The target is a DUF2249 domain-containing protein from Oceanospirillales, possibly a single domain of it.

Target sequence: MAAIELDLSELEPPQPWEQVVEQLPRLNQGDWLQLWHHRDPIPLWGLLDRLQLQYRCLARETLSPALAATLGNPPSRARYWVLVWNPADPVVAEQCLALLSR

Starting nanobody (VHH), numbered sequentially along the chain: QVQLQESGGGLVQAGDSLRLSCTTSGSALFLYSMGWFRQAPGEEREFGASIDTDGNTDYADSVKGRFTISRDNAKNTVYLQMNSLKAEDTAVYYCAAAIPGYSLSLGEVHYWGQGTQVTVSS

This is the structural model for those sequences.
Amino acid sequence: MAAIELDLSELEPPQPWEQVVEQLPRLNQGDWLQLWHHRDPIPLWGLLDRLQLQYRCLARETLSPALAATLGNPPSRARYWVLVWNPADPVVAEQCLALLSR
Amino acid sequence: QVQLQESGGGLVQAGDSLRLSCTTSGSALFLYSMGWFRQAPGEEREFGASIDTDGNTDYADSVKGRFTISRDNAKNTVYLQMNSLKAEDTAVYYCAAAIPGYSLSLGEVHYWGQGTQVTVSS
Repeated sequence: MAAIELDLSELEPPQPWEQVVEQLPRLNQGDWLQLWHHRDPIPLWGLLDRLQLQYRCLARETLSPALAATLGNPPSRARYWVLVWNPADPVVAEQCLALLSR
Repeated sequence: QVQLQESGGGLVQAGDSLRLSCTTSGSALFLYSMGWFRQAPGEEREFGASIDTDGNTDYADSVKGRFTISRDNAKNTVYLQMNSLKAEDTAVYYCAAAIPGYSLSLGEVHYWGQGTQVTVSS
């Protein structure tokens, strides 16, 4: 059970999509996904909905001080942070919701 | 990364039917809008047919009523059923895919197959 961390902030389509899709099987194995992006990754939402995954997308400037401290130094071009998890895994879901409450 | 492989092309007579197949590998078909383009010698690649992730279809006017696109997500395969073929349907047919949020227009396709030749003789 671990965070999958992706920095997509220097990538252009379809590369961000490809990197996310590559990691999705691990979300059924007790892992969750955290990513940085330079754009609102609108193409991802339909995919995640179809796969019955949950997610939150936060603009970098809206991160609480506590959450920002937990995440460390964001990549220089990152504008968004995204958290993705499998809600059918209650241990992972509890951890992701706790992270978001900071 | 998605890889697309066409099959089913060949030489046929005018009036015949032909079914093209396109299989995906490296990723699941249901994730993508899929389409078929074609390119006759000396011409630009042109839109033929598309089917989105919800199953909605679209066709170029030149093929509407004669061609039918379909998808079988369980088999990772898209089909193009071509009926009442004409000499002007002679072209290389390309399978195409786009991620969500992008149209199946020539400049927005993200993945292409290698193409399969269809030749319609009179």

All structures and binding effects here are computed, not measured, and may be mistaken.

## Step 1: Ile99 and Tyr102

Replacing Ile99→Met and Tyr102→Glu in the binder's CDR3 is predicted to be very harmful. In the parent, the starting design, Ile99 lies against the target's Pro14 and Trp17, and Tyr102 against its Pro13. The variant cannot be placed reliably on the target. A flexible chain and a charged one may suit these nonpolar rings poorly, although their effects cannot be separated.

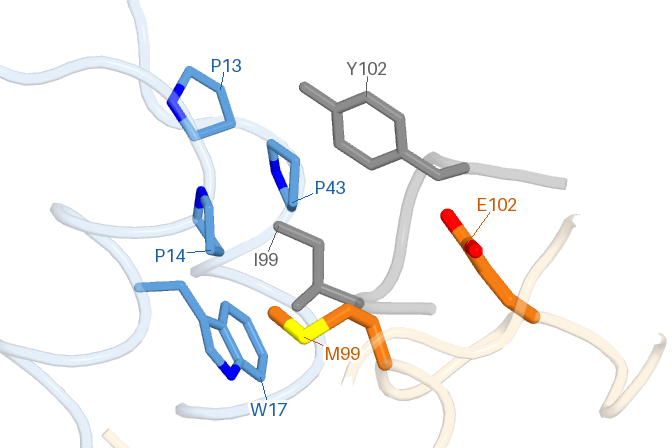
Ile99→Met and Tyr102→Glu near target Pro13, Pro14, Trp17 and Pro43, with old side chains gray, new ones orange and target residues blue. Only one of the repeated predictions is pictured each time, with dashes for its possible hydrogen bonds; the description keeps to bonds found in a majority of the models.

## Step 2: Ser27 and Ala28

With Ser27→Asp and Ala28→Tyr in CDR1, the modelled interface improves. Ser27 only grazes the target's Val21, and neither Asp27 nor Ala28 makes a lasting contact. Tyr28, however, reaches target Val21, Leu24, Leu47 and Leu51. Covering this hydrophobic helical patch with a large ring is the likely benefit, though neither replacement is tested alone. Both are carried forward.

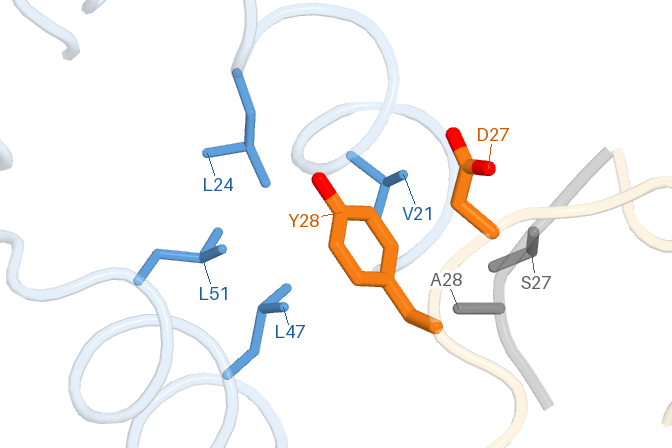
Ser27→Asp and Ala28→Tyr by target Val21, Leu24, Leu47 and Leu51, with the old binder laid onto the new pose.

## Step 3: Tyr28 and Tyr111

Tyr28→Lys with Tyr111→Asn in CDR3 makes the modelled interface deteriorate sharply. In the parent, Tyr28 covers the hydrophobic patch, while Tyr111 rests on target Pro14 and Glu18 and hydrogen-bonds to the latter. No dependable pose remains, plausibly because two broad aromatic surfaces give way to a charge and a short amide.

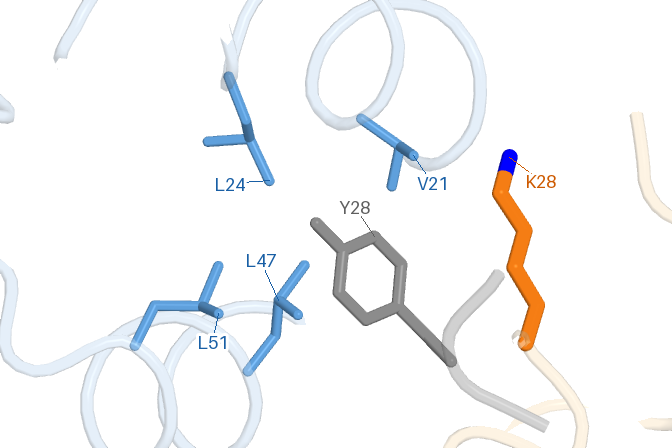
Tyr28→Lys by target Val21, Leu24, Leu47 and Leu51, with the variant laid onto the parent's pose.

## Step 4: Leu31

Leu31→Asp in CDR1 is predicted to be harmless, with no clear gain. Like leucine, aspartate touches the target's Trp17 and Leu47, and it adds a salt bridge to target Arg50. The ion pair may only repay the cost of bringing a charge next to nonpolar groups. The parent keeps Leu31.

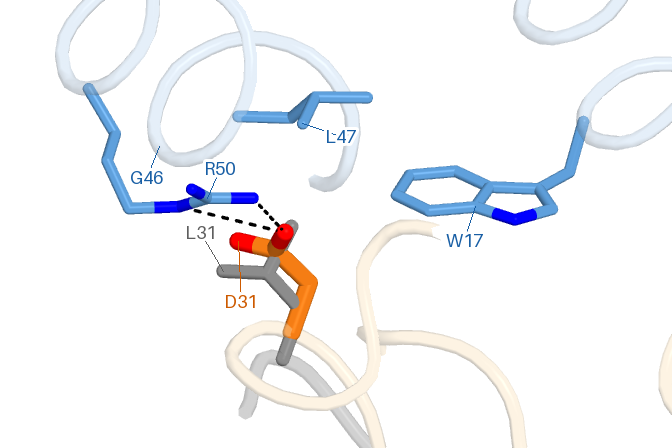
Leu31→Asp among target Trp17, Gly46, Leu47 and Arg50.

## Step 5: Tyr28 and Tyr111

The pair Tyr28→Met and Tyr111→Phe is predicted to be harmful. Met28 fails to hold the hydrophobic patch that tyrosine covers. Phe111 still meets target Pro14 and Glu18 but lacks the hydroxyl for the hydrogen bond, and the binder's Ile99 loses Pro14. Both replacements remain hydrophobic, which suggests that shape and hydrogen bonding also matter. Neither is kept.

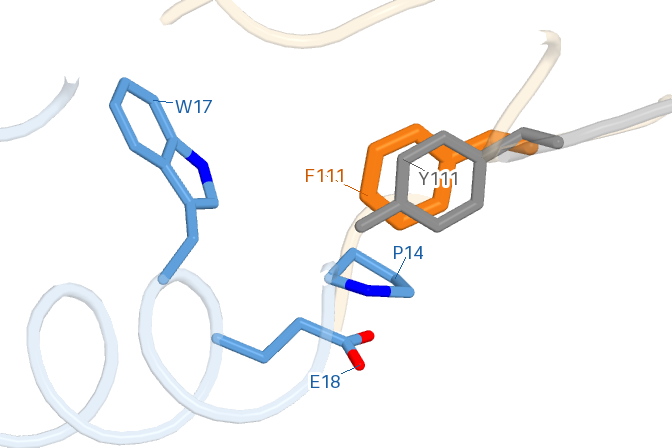
Tyr111→Phe beside target Pro14, Trp17 and Glu18.

## Step 6: Leu31 and Tyr111

Under Leu31→Ile and Tyr111→Arg, the modelled interface deteriorates severely. The parent's contacts from Leu31 to target Trp17 and Leu47, and from Tyr111 to Pro14 and Glu18, give way to an uncertain pose. Arginine could in principle pair with Glu18, but may be a poor substitute for a ring against proline. It is the more drastic replacement and the likelier cause.

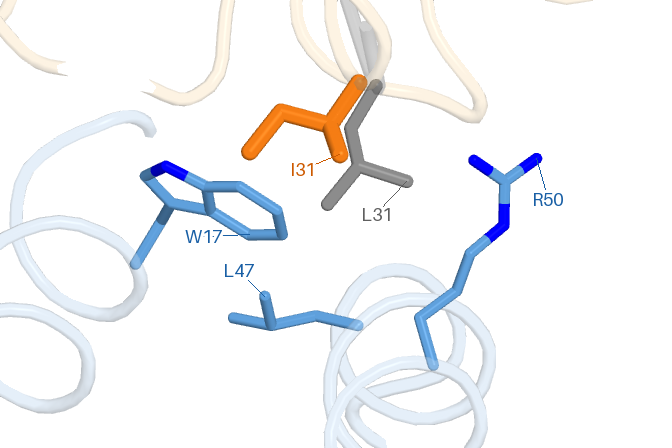
Leu31→Ile near target Trp17, Leu47 and Arg50, with the variant laid onto the parent's pose.

## Step 7: Tyr28 and Pro100

Tyr28→Leu together with Pro100→Lys in CDR3 is predicted to be strongly harmful. The parent's Pro100 sits against target Trp17 and Pro43, and the variant has no well-defined placement. Lysine removes a backbone constraint and brings charge to a nonpolar site, while leucine may be too short to span the patch beneath Tyr28. Either could be responsible.

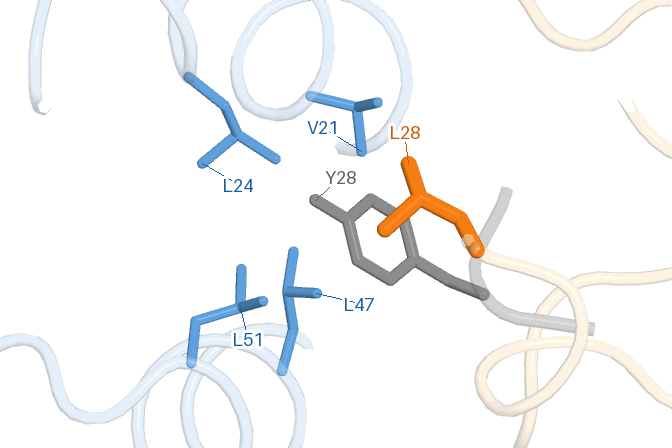
Tyr28→Leu facing target Val21, Leu24, Leu47 and Leu51.

## Step 8: Ile99 and Tyr102

Introducing Ile99→Asn and Tyr102→Asn causes a large deterioration of the modelled interface. As in step 1, the binder's position becomes uncertain. Small polar amides probably cannot reproduce the nonpolar contacts of Ile99 with target Pro14 and Trp17, or of Tyr102 with Pro13.

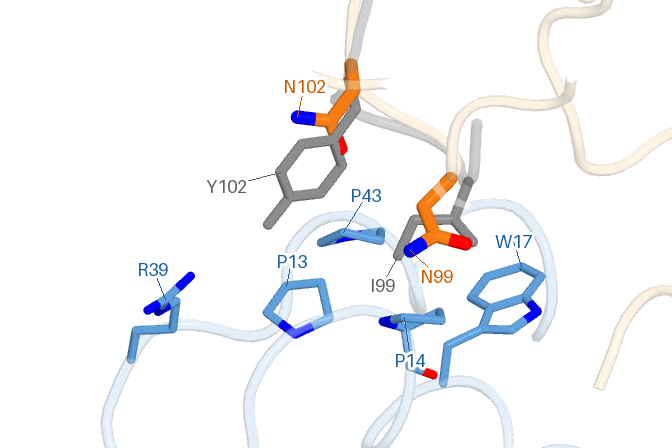
Ile99→Asn and Tyr102→Asn near target Pro13, Pro14, Trp17, Arg39 and Pro43, with the variant laid onto the parent's pose.

## Step 9: Tyr32 and Tyr111

Tyr32→His in CDR1, combined with Tyr111→Trp, is predicted to be harmful. His32 still touches the target's Trp17 but loses the hydrogen bond that tyrosine makes to it. Trp111 preserves the contacts with Pro14 and Glu18, including the hydrogen bond, and also reaches Trp17, while the binder's Ile99 leaves Pro14. The added contact apparently does not offset the losses, and the parent stands.

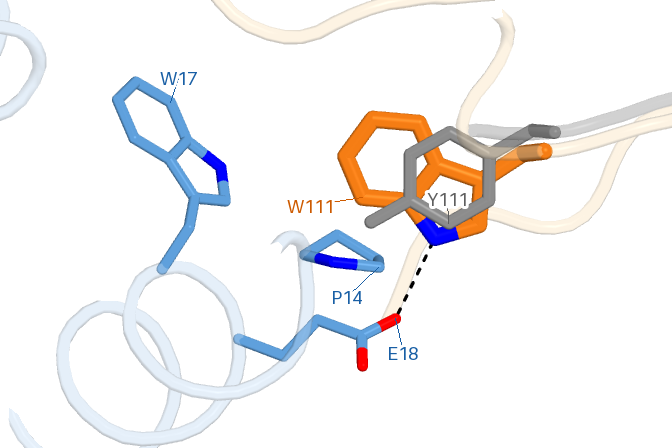
Tyr111→Trp against target Pro14, Trp17 and Glu18.

## Step 10: Leu31 and His110

The modelled interface deteriorates greatly with Leu31→Ile and, in CDR3, His110→Val. In the parent, Leu31 meets target Trp17 and Leu47, and the His110 ring lies against Pro13 and Pro14. The variant yields no trustworthy pose. Valine may lack the reach and flat face to cover the two prolines, but it is not tested alone.

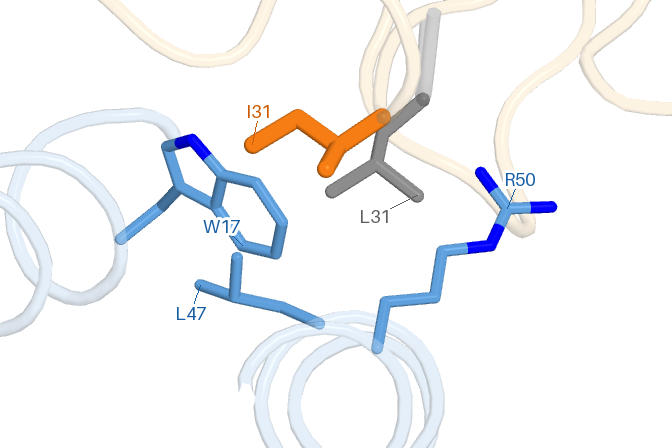
Leu31→Ile near target Trp17, Leu47 and Arg50.

## Step 11: Leu31 and Leu106

Leu31→Ile with Leu106→Ser in CDR3 is predicted to be helpful. Ile31 retains the contacts with target Trp17 and Leu47, and the neighbouring binder residue Phe30 now reaches Leu47. Position 106 stays clear of the target before and after. A subtle repacking of CDR1 is possible, but the credit cannot be divided. The result does suggest that the other replacements drive the losses in steps 6 and 10. Ile31 and Ser106 enter the parent.

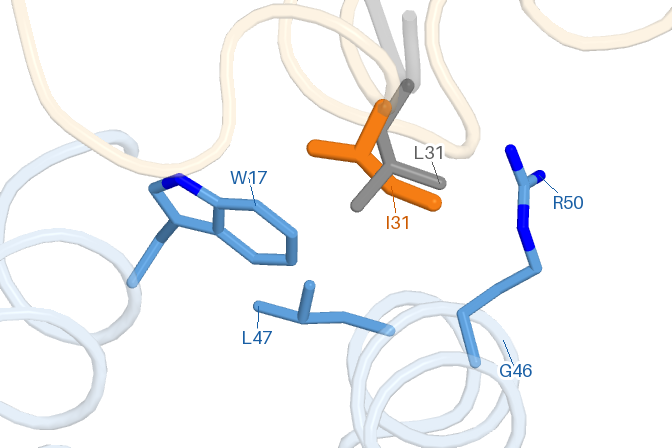
Leu31→Ile among target Trp17, Gly46, Leu47 and Arg50.

## Step 12: Tyr28 and Ile31

When Tyr28→Pro accompanies the reversion Ile31→Leu, the modelled interface deteriorates. Pro28 leaves the hydrophobic patch uncovered, and Leu31 keeps target Trp17 but trades Leu47 for Val21. The binder's Phe30 and Pro100 lose Leu47 and Pro43, respectively, while its framework Gln1 gains Glu18. These scattered changes suggest that the binder shifts without Tyr28 to anchor it. Neither replacement is retained.

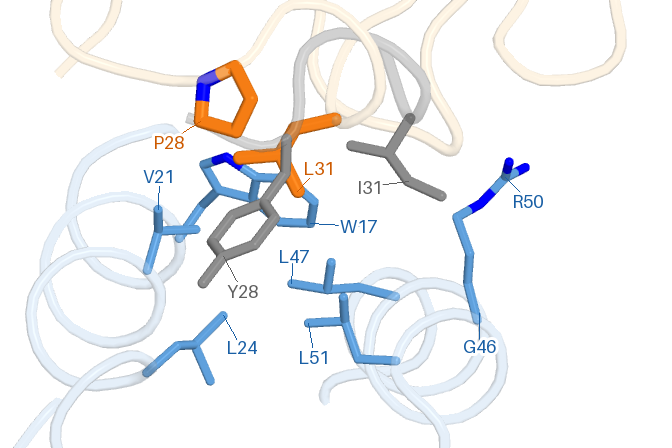
Tyr28→Pro and Ile31→Leu by target Trp17, Val21, Leu24, Leu47 and Leu51.

## Step 13: Ile99

On its own, Ile99→Tyr is predicted to be highly harmful. Isoleucine fits against target Pro14 and Trp17, whereas the tyrosine variant has no reliable placement. With methionine and asparagine also appearing in poor variants, the site seems to call for a compact, branched hydrophobic side chain.

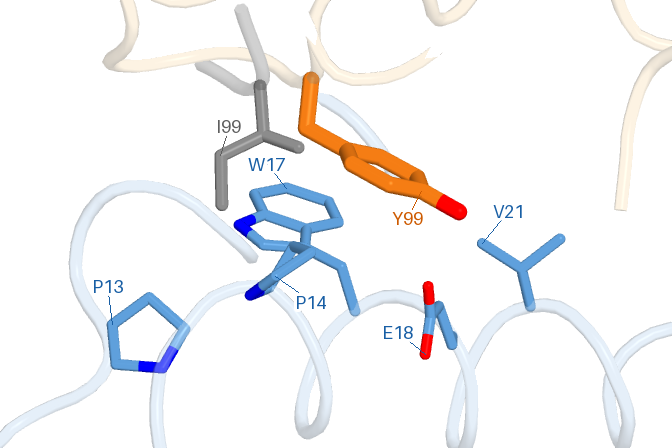
Ile99→Tyr near target Pro13, Pro14, Trp17, Glu18 and Val21.

## Step 14: Thr53 and Ser105

Thr53→Ser in CDR2 and Ser105→Arg in CDR3 are together predicted to be helpful. Ser53 gives up the hydrogen bond that Thr53 makes to the target's Arg50, and neither residue at position 105 engages the target consistently. The contacts do not explain the gain. Both replacements are carried forward.

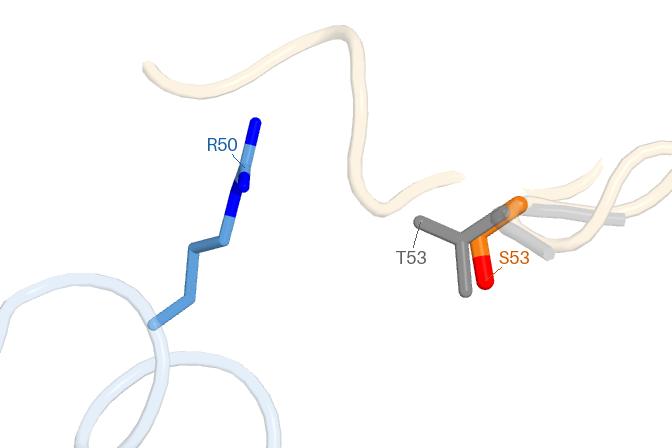
Thr53→Ser beside target Arg50.

## Step 15: Ile31 and Tyr32

With Ile31→Pro and Tyr32→Val, the modelled interface deteriorates markedly. Pro31 maintains contact with target Trp17 and Leu47, and the binder's Tyr28 gains Pro25. Val32, however, only brushes Trp17 and cannot make the tyrosine's hydrogen bond. That loss is a plausible cause, although proline may also strain CDR1.

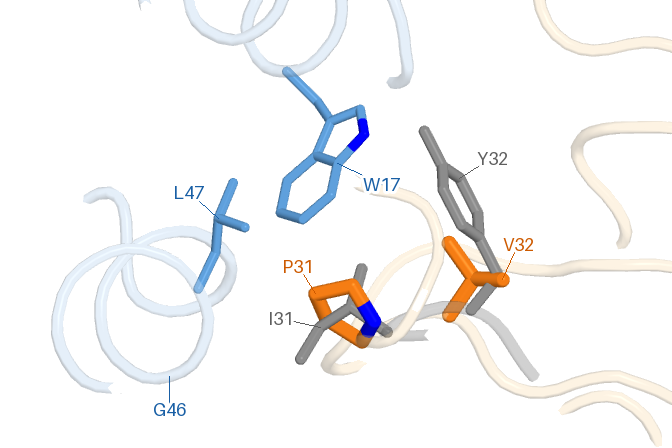
Ile31→Pro and Tyr32→Val by target Trp17, Gly46 and Leu47.

## Step 16: Tyr32 and Tyr102

The combination of Tyr32→Phe and Tyr102→Val is predicted to be very harmful. Phe32 keeps its ring against target Trp17 without the hydrogen bond, and Val102 falls short of Pro13. Elsewhere in the binder, Phe30 loses Leu47, Pro100 loses Pro43, and Ile99 moves from Pro14 to Pro43. The two tyrosines may therefore help position both loops, and the parent retains them.

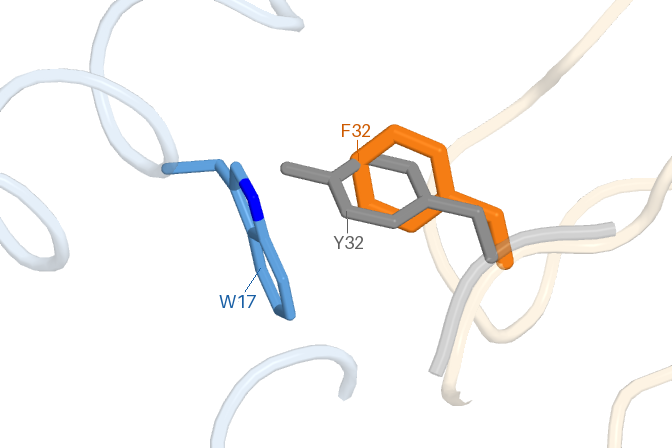
Tyr32→Phe against target Trp17.

## Step 17: Gly101

Gly101→Val in CDR3 improves the modelled interface. Glycine makes no persistent contact, whereas valine rests against the target's Pro43. The binder's Ile99 also moves from Pro14 to Pro43, and His110 gains Pro13. Valine probably supplies missing nonpolar surface and may stiffen the loop. This lone replacement accounts for the gain and is kept.

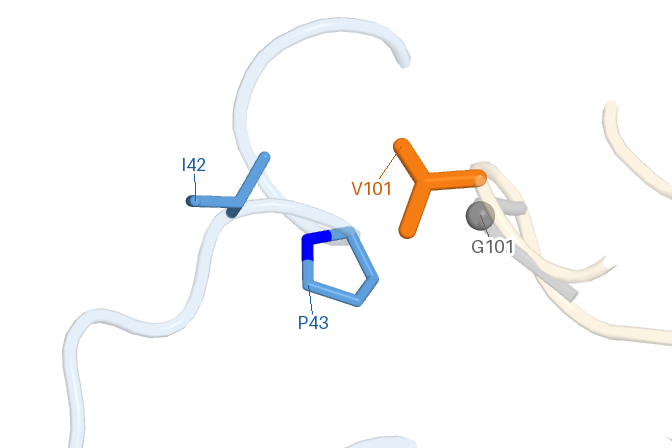
Gly101→Val beside target Ile42 and Pro43.

## Final design and interface preferences

The step 17 variant is the best overall, with a confidently modelled interface that is predicted to be far better than the starting one. It carries Ser27→Asp, Ala28→Tyr, Leu31→Ile, Thr53→Ser, Gly101→Val, Ser105→Arg and Leu106→Ser.

Final sequence: QVQLQESGGGLVQAGDSLRLSCTTSGDYLFIYSMGWFRQAPGEEREFGASIDSDGNTDYADSVKGRFTISRDNAKNTVYLQMNSLKAEDTAVYYCAAAIPVYSLRSGEVHYWGQGTQVTVSS

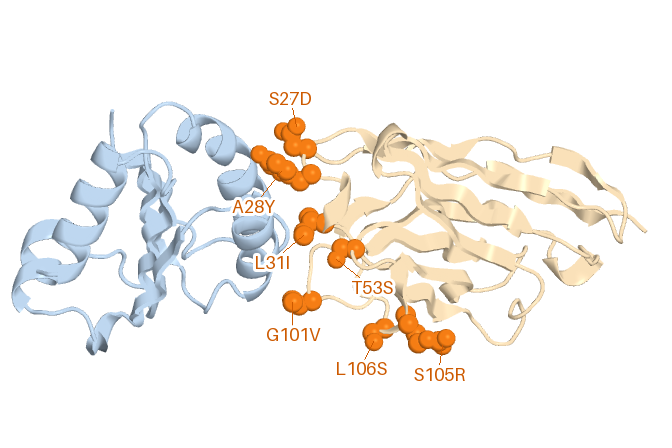
The final complex, with the target pale blue, the binder pale orange and side chains that differ from the start as orange spheres.

The predictions favor a largely nonpolar interface around the target's Trp17, secured by two hydrogen bonds. In CDR1, they favor a large aromatic, Tyr28, over target Val21, Leu24, Leu47 and Leu51, with Phe30 against Leu47 and Arg50. Tyr32 supplies both a ring and a hydrogen bond to Trp17. Position 31 is more tolerant, accepting leucine, isoleucine or aspartate.

In CDR3, they favor compact hydrophobic residues, with Ile99 and Pro100 against target Trp17 and Pro43, and Val101 against Pro43. Ring-shaped side chains suit the target's proline pair: Tyr102 on Pro13, His110 on both Pro13 and Pro14, and Tyr111 on Pro14 with a hydrogen bond to Glu18.

The predictions argue against extra bulk at binder position 99, against shrinking or charging the contacting rings, and against removing the hydroxyls of Tyr32 and Tyr111, though most of this evidence comes from paired replacements. Polar contacts with target Arg50 appear optional, since adding a salt bridge brings no clear predicted gain and the design improves despite losing a hydrogen bond there.